What a small binder needs on the face of a sulfate transporter

The target is a sulfate transporter from Virgisporangium, and the sequence shown may be one domain of it.

Target sequence: MKALQSTVDGELTIVTVAAQNQRLQALLTGDAAVSVDLSGVTEVDTAGLQVLLLAVREAERVGVPLQFHSPSAPVRAVLDLTGLTDEVCSPEMSQA
Starting binder, 92 residues: GKAEELKEEVEEIIEEYEDELELEEVVILALDLDPDEYFVSALGKDKDGELVFRASSFFKGNGIVVSDYESEEEGEEILEEIVEAMEEFANQ

Backbone model:
Amino acid sequence: MKALQSTVDGELTIVTVAAQNQRLQALLTGDAAVSVDLSGVTEVDTAGLQVLLLAVREAERVGVPLQFHSPSAPVRAVLDLTGLTDEVCSPEMSQA
Amino acid sequence: GKAEELKEEVEEIIEEYEDELELEEVVILALDLDPDEYFVSALGKDKDGELVFRASSFFKGNGIVVSDYESEEEGEEILEEIVEAMEEFANQ
């Protein structure tokens, strides 16, 4: 399935969380599947990870397929630390 | 769930400080994961758009796995109260 392509670049942290959350949530208001590239994320903290998971939960709720892919080293580190890699990268959350 | 319960405690703390700190933008995010995993994040900015405090924690089991806390000088007291609430909540 062809999906809308988007990226998260730069900081995904509590300082940027309101804006990043609004951008991600807006992608989920349409009917198209969404594919989000995380390779440009340079810094991520606990709130940033929360925003990724909020997007996953909302996508499941509204039935929009969502995939995060290509996590940068900072993103991989926080996913490994929290044990949430499968929760964020699981295709099950994006398919209804 | 636990995130929503803690969010309510954090909201009460923020309401006590809203007028004193002139908070104009407050963001509180709560997410319950299953089973004993949850997030609570809070941020407050004043009328000039300056960050006053930020606190974010990921809870797993009986503890906080990752946390990010910061405040300006004027927000040290509210941050301390929020952090104490988060840490006490994690030990329940």

The structures and binding effects described here are all computed inferences; none of them is a laboratory observation.

How would binding to the target shift if the binder took on serine 67 to tyrosine together with aspartate 68 to asparagine? Both residues sit on the binder's fourth strand. Ser67 only grazes the target's Thr46. Asp68 hydrogen-bonds to Thr46, at both its backbone and its side chain, although it also lies near the target's Asp45, another negative charge.

Prediction: It would probably weaken, and by a lot. The model offers no dependable placement for either new side chain. The pair removes a charge and adds a bulky ring, and nothing here separates the two effects. The starting design remains the current lead.

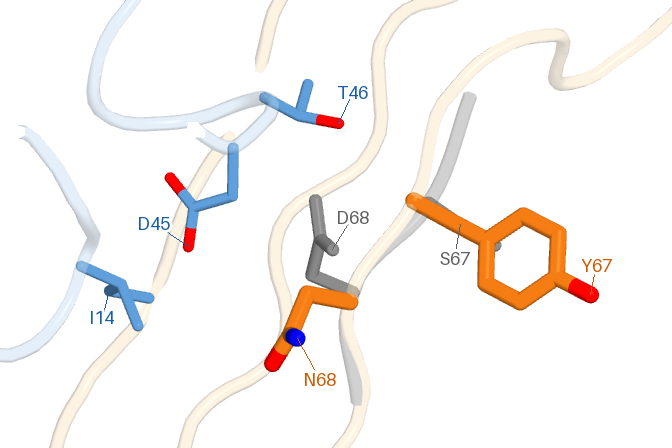
Serine 67 to tyrosine and aspartate 68 to asparagine, laid onto the earlier design's pose, with the old side chains gray, the new ones orange and the target's Ile14, Asp45 and Thr46 blue. Dashes in these pictures mark polar contacts in a single prediction; the text counts only contacts that most of the models share.

Summarise the binding consequence of the phenylalanine 39 to glutamine variant for the target. Phe39, on the second strand, lies against the target's Thr46, Leu49, Gln50, Leu53 and Leu84.

Prediction: Reduced binding. The new side chain has no reliable modelled position. Glutamine is polar and lacks the ring, so it is probably a poorer partner for the three leucines. The lead is unchanged.

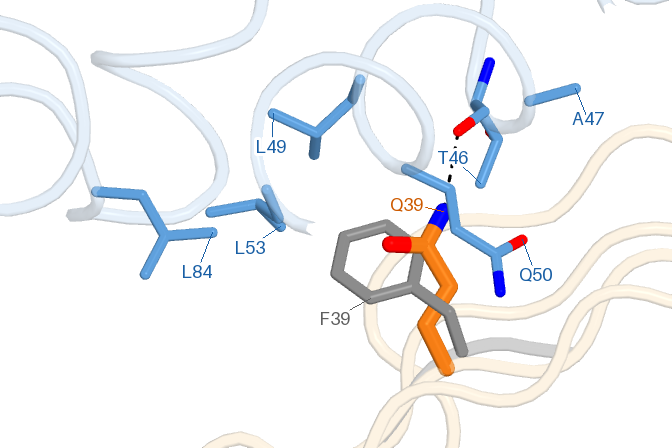
Phenylalanine 39 to glutamine, with the target's Thr46, Ala47, Leu49, Gln50, Leu53 and Leu84.

Is leucine 29 to phenylalanine an upgrade over the current lead for binding? Leu29, on the first strand, touches the target's Val17 and Leu54, and its backbone hydrogen-bonds to Gln50.

Prediction: No, it's a downgrade. Phenylalanine is also greasy, so lost hydrophobicity is an unlikely cause; its larger size may be the trouble. With no trustworthy placement for the ring, that stays tentative. Leu29 is kept.

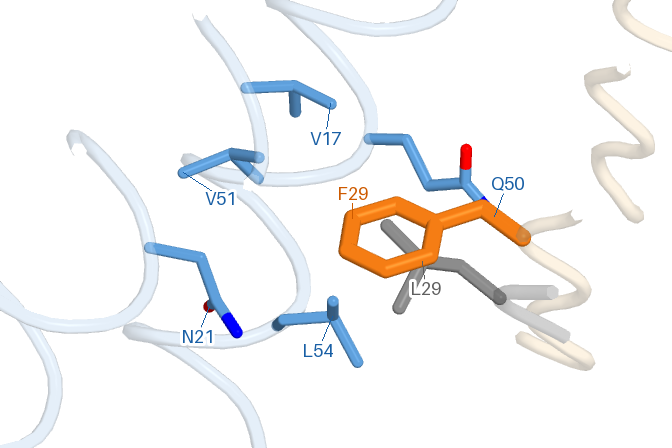
Leucine 29 to phenylalanine, with the target's Val17, Asn21, Gln50, Val51 and Leu54.

Will leucine 31 to phenylalanine let the binder engage the target more strongly? Leu31, also on the first strand, rests on the target's Gln50, Leu53 and Leu54.

Prediction: Yes, more strongly. Phe31 meets Gln50, Leu54 and Arg57, giving up Leu53. Elsewhere, Ser56 gains a hydrogen bond to Asp45, the backbone of Ser57 gains one to Thr46, and Phe58 reaches Thr46. In exchange, Leu29 loses its backbone bond to Gln50 and its contact with Leu54, and Phe39 loses Leu84. The broader aromatic side chain probably helps by reaching Arg57. This design becomes the current lead, and Phe31 is carried forward.

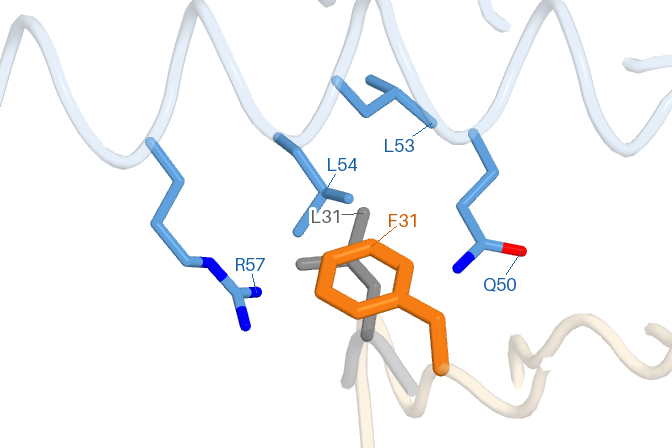
Leucine 31 to phenylalanine, with the target's Gln50, Leu53, Leu54 and Arg57.

When comparing with the current lead, has the version with leucine 29 to glutamine and leucine 33 to phenylalanine improved binding to the target? Both positions are on the first strand. Leu29 now touches Val17, and Leu33 touches Leu84.

Prediction: No, binding has declined sharply. Neither new side chain is placed with any certainty. One replacement adds polarity and the other adds bulk, so this result alone cannot assign the blame. Both leucines stay.

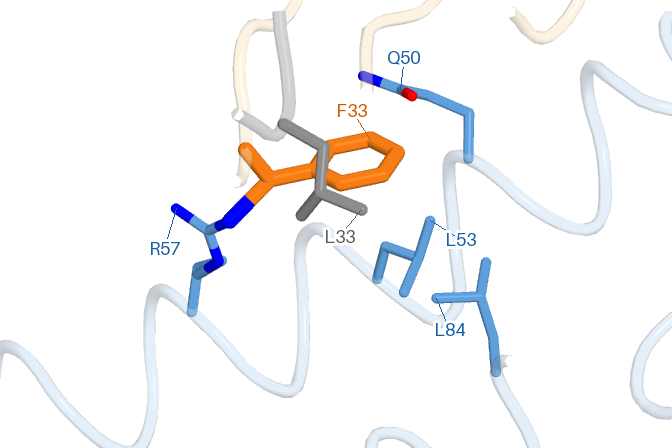
The leucine 33 to phenylalanine part of the pair, with the target's Gln50, Leu53, Arg57 and Leu84.

Is phenylalanine 39 to tyrosine likely to strengthen binding? In the current lead, Phe39 lies against the target's Thr46, Leu49, Gln50 and Leu53.

Prediction: No, it probably weakens it, and severely. Tyrosine keeps the ring and adds a hydroxyl, so the added polar group is the likely problem, though the model cannot say where it would sit. Phe39 remains.

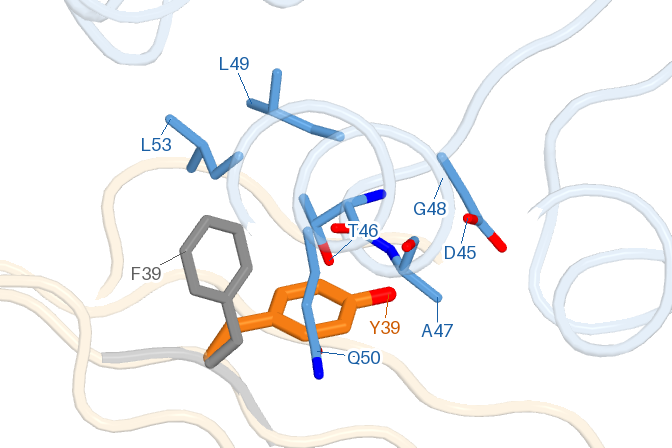
Phenylalanine 39 to tyrosine, laid onto the earlier design's pose, with the target's Asp45, Thr46, Ala47, Gly48, Leu49, Gln50 and Leu53.

How would binding to the target shift if the binder took on valine 66 to isoleucine? Val66, on the fourth strand, touches the target's Thr46, Leu81 and Thr82.

Prediction: It would likely weaken. Ile66 keeps Thr46 but loses Leu81 and Thr82, while the backbone of Asp32 gains a hydrogen bond to Arg57. The slightly larger side chain seems to fit less well here. Val66 stays in the lead.

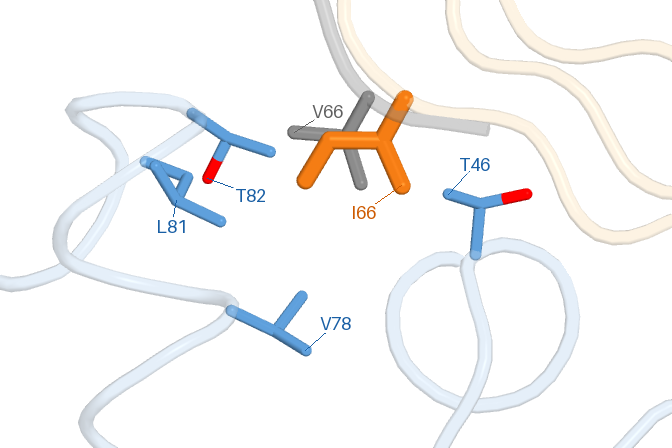
Valine 66 to isoleucine, with the target's Thr46, Val78, Leu81 and Thr82.

Summarise the binding consequence of the leucine 33 to phenylalanine variant for the target, this time with Leu29 left alone. Leu33 touches Leu84.

Prediction: Greatly reduced binding. The ring again has no settled position. In this setting Phe33 is enough to do harm without Gln29, perhaps because of its size. Leu33 is retained.

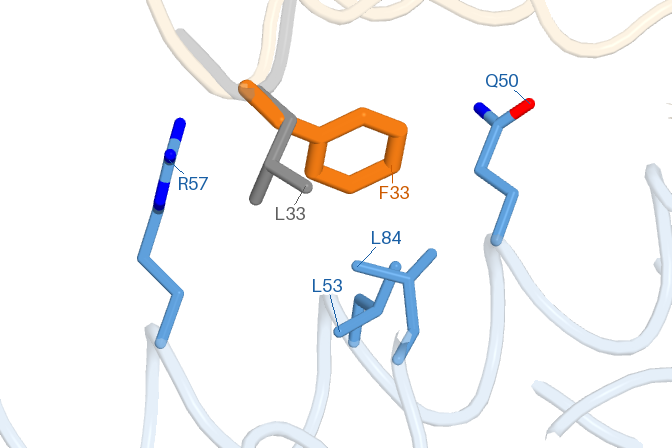
Leucine 33 to phenylalanine, laid onto the earlier design's pose, with the target's Gln50, Leu53, Arg57 and Leu84.

Is the combination of phenylalanine 39 to leucine and valine 65 to isoleucine an upgrade over the current lead for binding? Phe39 covers Thr46, Leu49, Gln50 and Leu53. Val65, on the fourth strand, only skims Leu81 and Thr82.

Prediction: No, it's a downgrade. Leu39 keeps all of those contacts except Leu53, and Ile65 still skims Leu81. The backbone of Asp32 gains a hydrogen bond to Arg57 and Leu33 gains Leu53, but Ser56 loses its bond to Asp45. The missing ring at 39 may matter, though the paired change prevents a firm verdict. Neither replacement is kept.

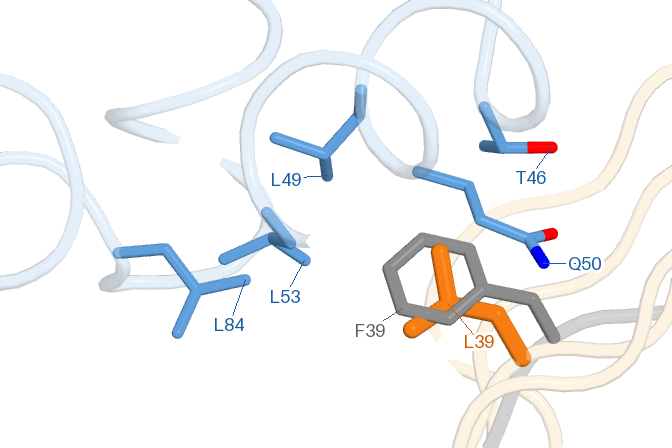
Phenylalanine 39 to leucine, with the target's Thr46, Leu49, Gln50, Leu53 and Leu84.

Will leucine 43 to glutamate with serine 57 to glycine let the binder engage the target more strongly? Leu43, on the second strand, rests on the target's Ile14 and Val15. Ser57, on the third, hydrogen-bonds to Thr46 through its backbone.

Prediction: No, far less strongly. Neither new residue has a dependable placement. A negative charge suits greasy Ile14 and Val15 poorly, but the glycine could also contribute. The lead keeps Leu43 and Ser57.

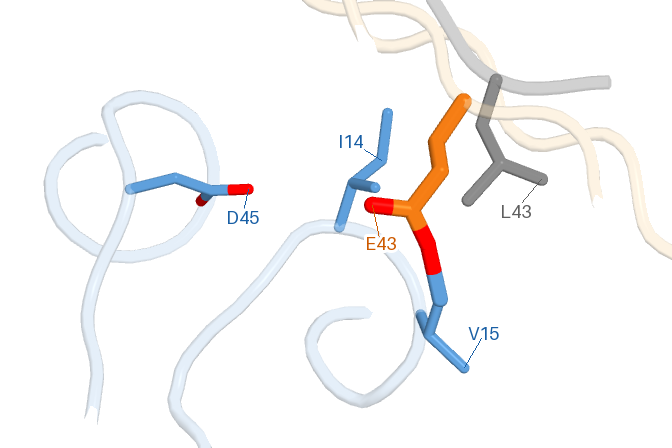
Leucine 43 to glutamate, with the target's Ile14, Val15 and Asp45.

When comparing with the current lead, has the serine 56 to glycine version improved binding to the target? Ser56, on the third strand, touches the target's Asp45 and hydrogen-bonds to it.

Prediction: No, binding has declined markedly. Glycine has no side chain to replace the serine hydroxyl, which probably costs the Asp45 interaction. The interface around it is not modelled with confidence. Ser56 stays.

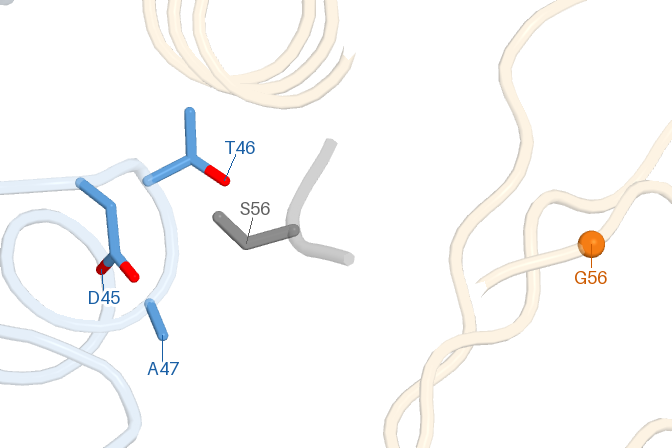
Serine 56 to glycine, laid onto the earlier design's pose, with the target's Asp45, Thr46 and Ala47.

Is glutamate 37 to arginine likely to strengthen binding? Glu37, on the second strand, makes only slight contact with the target's Leu84.

Prediction: Yes, likely. Arg37 forms a salt bridge with the target's Glu87. Turning a negative side chain positive beside a negative partner is the probable source of the gain. This design is the new current lead, carrying Phe31 and Arg37.

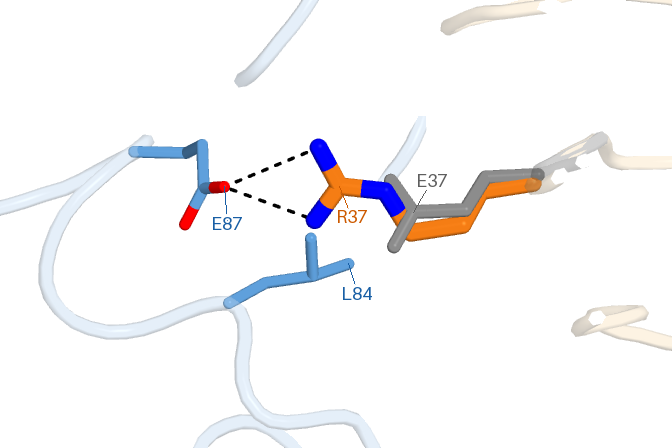
Glutamate 37 to arginine, with the target's Leu84 and Glu87.

How would binding to the target shift if the binder took on leucine 33 to phenylalanine now that Arg37 is present? Leu33 hydrogen-bonds to the target's Arg57 through its backbone.

Prediction: It would probably weaken, again by a wide margin. Phe33 does settle this time, against Leu53, Leu84 and Glu87, but the backbone bond to Arg57 is gone. That loss may contribute, yet the contacts do not fully explain so large a drop. Leu33 stays.

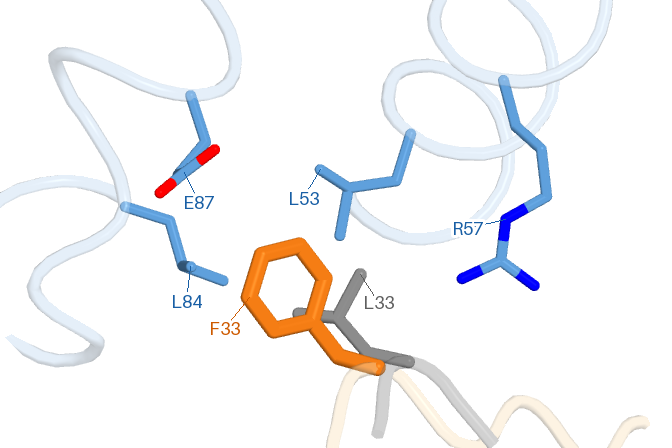
Leucine 33 to phenylalanine, with the target's Leu53, Arg57, Leu84 and Glu87.

Summarise the binding consequence of the arginine 54 to leucine variant for the target. Arg54, on the third strand, touches Ile14 and forms a salt bridge with the target's Asp45.

Prediction: Strongly reduced binding. Leucine could still suit Ile14 but cannot pair with Asp45's charge, which is the likely cost. Its position is unresolved in the model. Arg54 is kept.

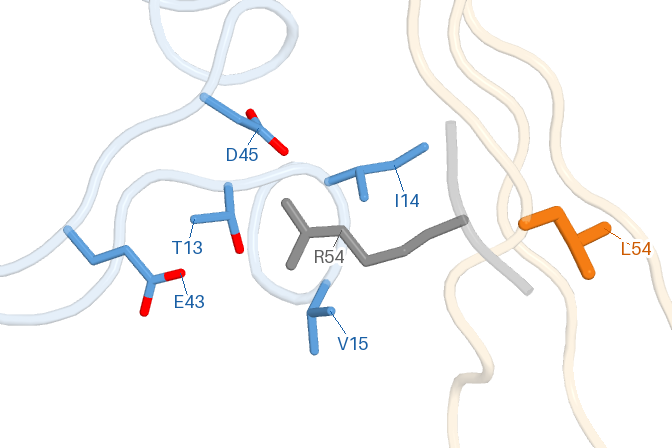
Arginine 54 to leucine, laid onto the earlier design's pose, with the target's Thr13, Ile14, Val15, Glu43 and Asp45.

Is arginine 54 to phenylalanine an upgrade over the current lead for binding? The same contacts are at stake: Ile14 and the salt bridge to Asp45.

Prediction: No, it's a steep downgrade. Phe54 touches Ile14 and Ala47. Leu33 gains Leu84, and Ser41 and Ser56 gain hydrogen bonds to Gln50 and Thr46. Meanwhile Leu29 loses Val17, and Leu43 loses Ile14 and Val15. The missing salt bridge again looks like the main cost. Arg54 remains.

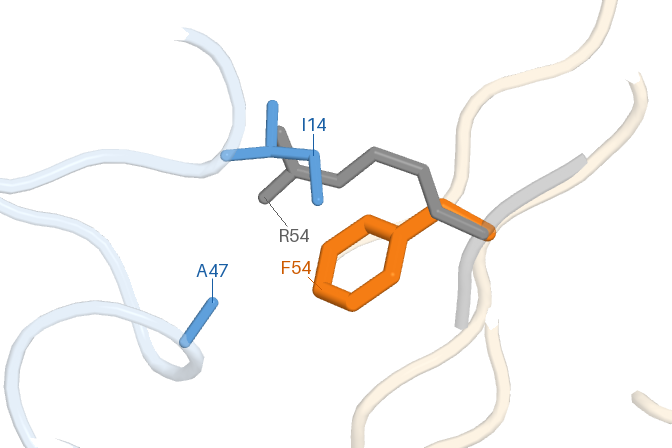
Arginine 54 to phenylalanine, with the old binder laid onto the new pose and the target's Ile14 and Ala47.

Will phenylalanine 39 to arginine let the binder engage the target more strongly? Phe39 still covers Thr46, Leu49, Gln50 and Leu53.

Prediction: No, far less strongly. Arg39 hydrogen-bonds to Thr46 and Gln50 and touches Ala47, but leaves Leu49 and Leu53. Leu33 gains Leu84, Phe58 gains Leu49, and Arg54 gains a salt bridge with the target's Glu43. Those additions apparently do not repay the loss of a greasy ring. Phe39 stays.

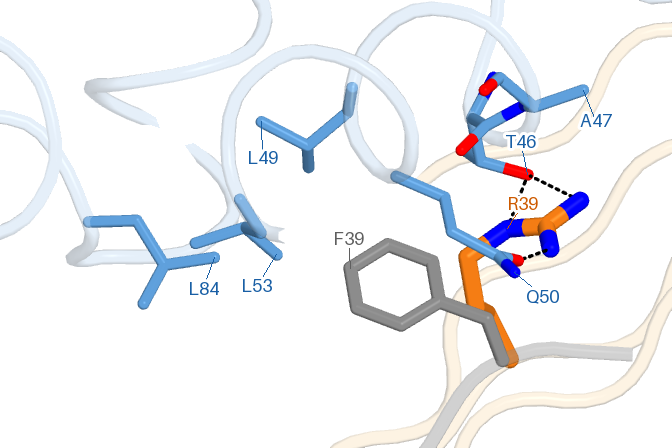
Phenylalanine 39 to arginine, with the target's Thr46, Ala47, Leu49, Gln50, Leu53 and Leu84.

When comparing with the current lead, has the version with leucine 29 to glutamine and leucine 33 to phenylalanine improved binding to the target? Here Leu29 touches Val17, and Leu33's backbone bonds to Arg57.

Prediction: Yes, binding has improved. The binder settles differently on the target: Gln29 meets Gln50, and Phe33 meets Leu53 and Leu84. Arg37 gains a hydrogen bond to the backbone of Gly83, Ser41 gains one to Gln50, and Ser56 touches Thr46. Phe39 gives up Leu49 and Leu53, and Leu43 gives up Ile14. Phe33 alone fails beside Arg37, so the pairing seems to matter, perhaps because polar Gln29 suits Gln50. Both replacements join the current lead.

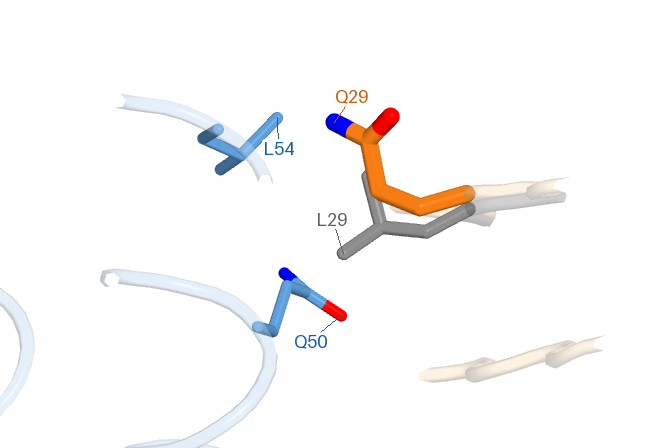
Leucine 29 to glutamine, with the old binder laid onto the new pose and the target's Gln50 and Leu54.

Is phenylalanine 58 to proline likely to strengthen binding? Phe58, on the third strand, touches the target's Thr82 and Leu84.

Prediction: No, it probably weakens it dramatically. Proline has no aromatic ring and fits poorly within a strand, so both contact and local shape may suffer. The model finds no clear position for it. Phe58 is kept.

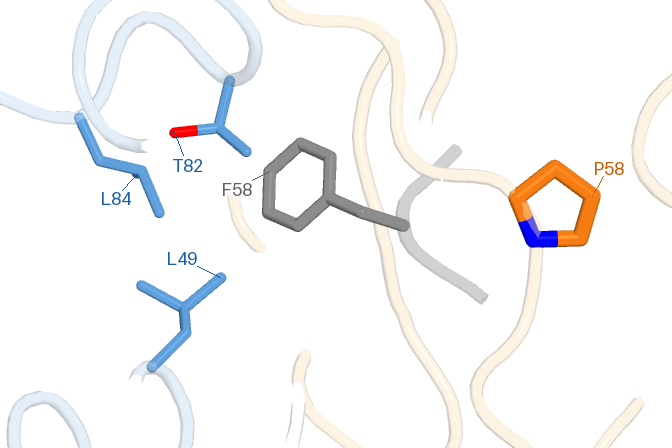
Phenylalanine 58 to proline, laid onto the earlier design's pose, with the target's Leu49, Thr82 and Leu84.

How would binding to the target shift if the binder took on aspartate 32 to leucine? Asp32, on the first strand, has no steady contact with the target.

Prediction: It would likely weaken, and heavily. Leu32 has no reliable placement either, and the contacts do not explain the result. Asp32 stays.

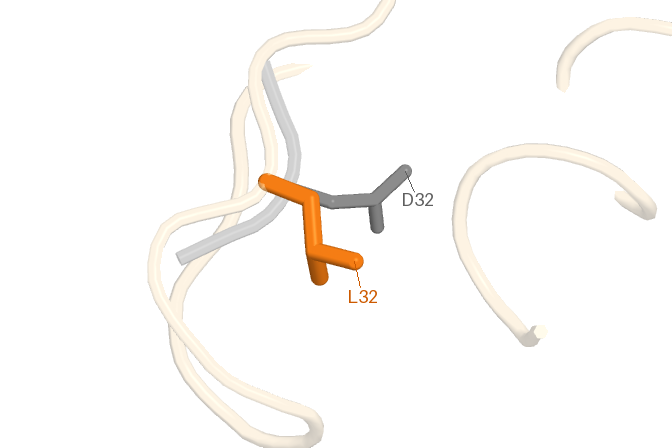
Aspartate 32 to leucine, with no target residue close enough to be drawn.

The best design overall carries Gln29, Phe31, Phe33 and Arg37, and its predicted binding is far better than the start's.

Final binder: GKAEELKEEVEEIIEEYEDELELEEVVIQAFDFDPDRYFVSALGKDKDGELVFRASSFFKGNGIVVSDYESEEEGEEILEEIVEAMEEFANQ

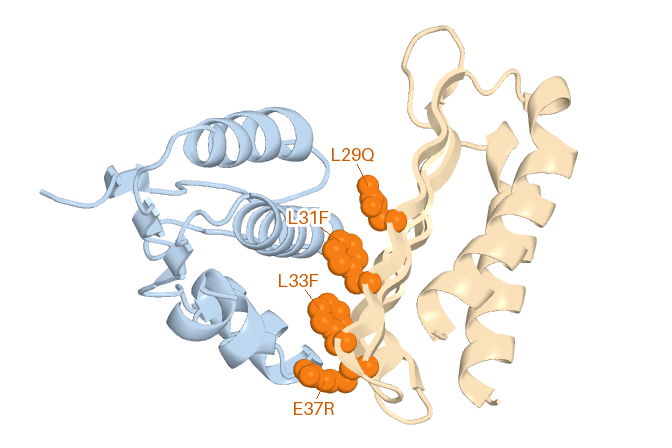
The whole final complex, with the target pale blue, the binder pale orange and the side chains that differ from the start shown as orange spheres.

What does this target want from a binder? The predictions favor a greasy, aromatic center with well-placed charges around it. Phe31 spans Gln50, Leu53, Leu54 and Arg57, while Phe58 covers Thr82 and Leu84. Position 39 favors phenylalanine: glutamine, tyrosine and arginine all do worse, as does leucine, though it was tested alongside another change. Phe33 is favored only together with Gln29 in the Arg37 background, and Gln29 was never tried alone.

At the edges, Arg37 answers Glu87 and Arg54 answers Asp45; uncharged replacements at 54 are disfavored. Small Ser56 is preferred to glycine, and Val66 to isoleucine. Asp68 is worth keeping for its bonds to Thr46, though its only test came with a second change. The predictions advise against polar swaps at 39, a bulkier residue at 66, proline at 58, and leucine at 32, even though Asp32 makes no steady contact.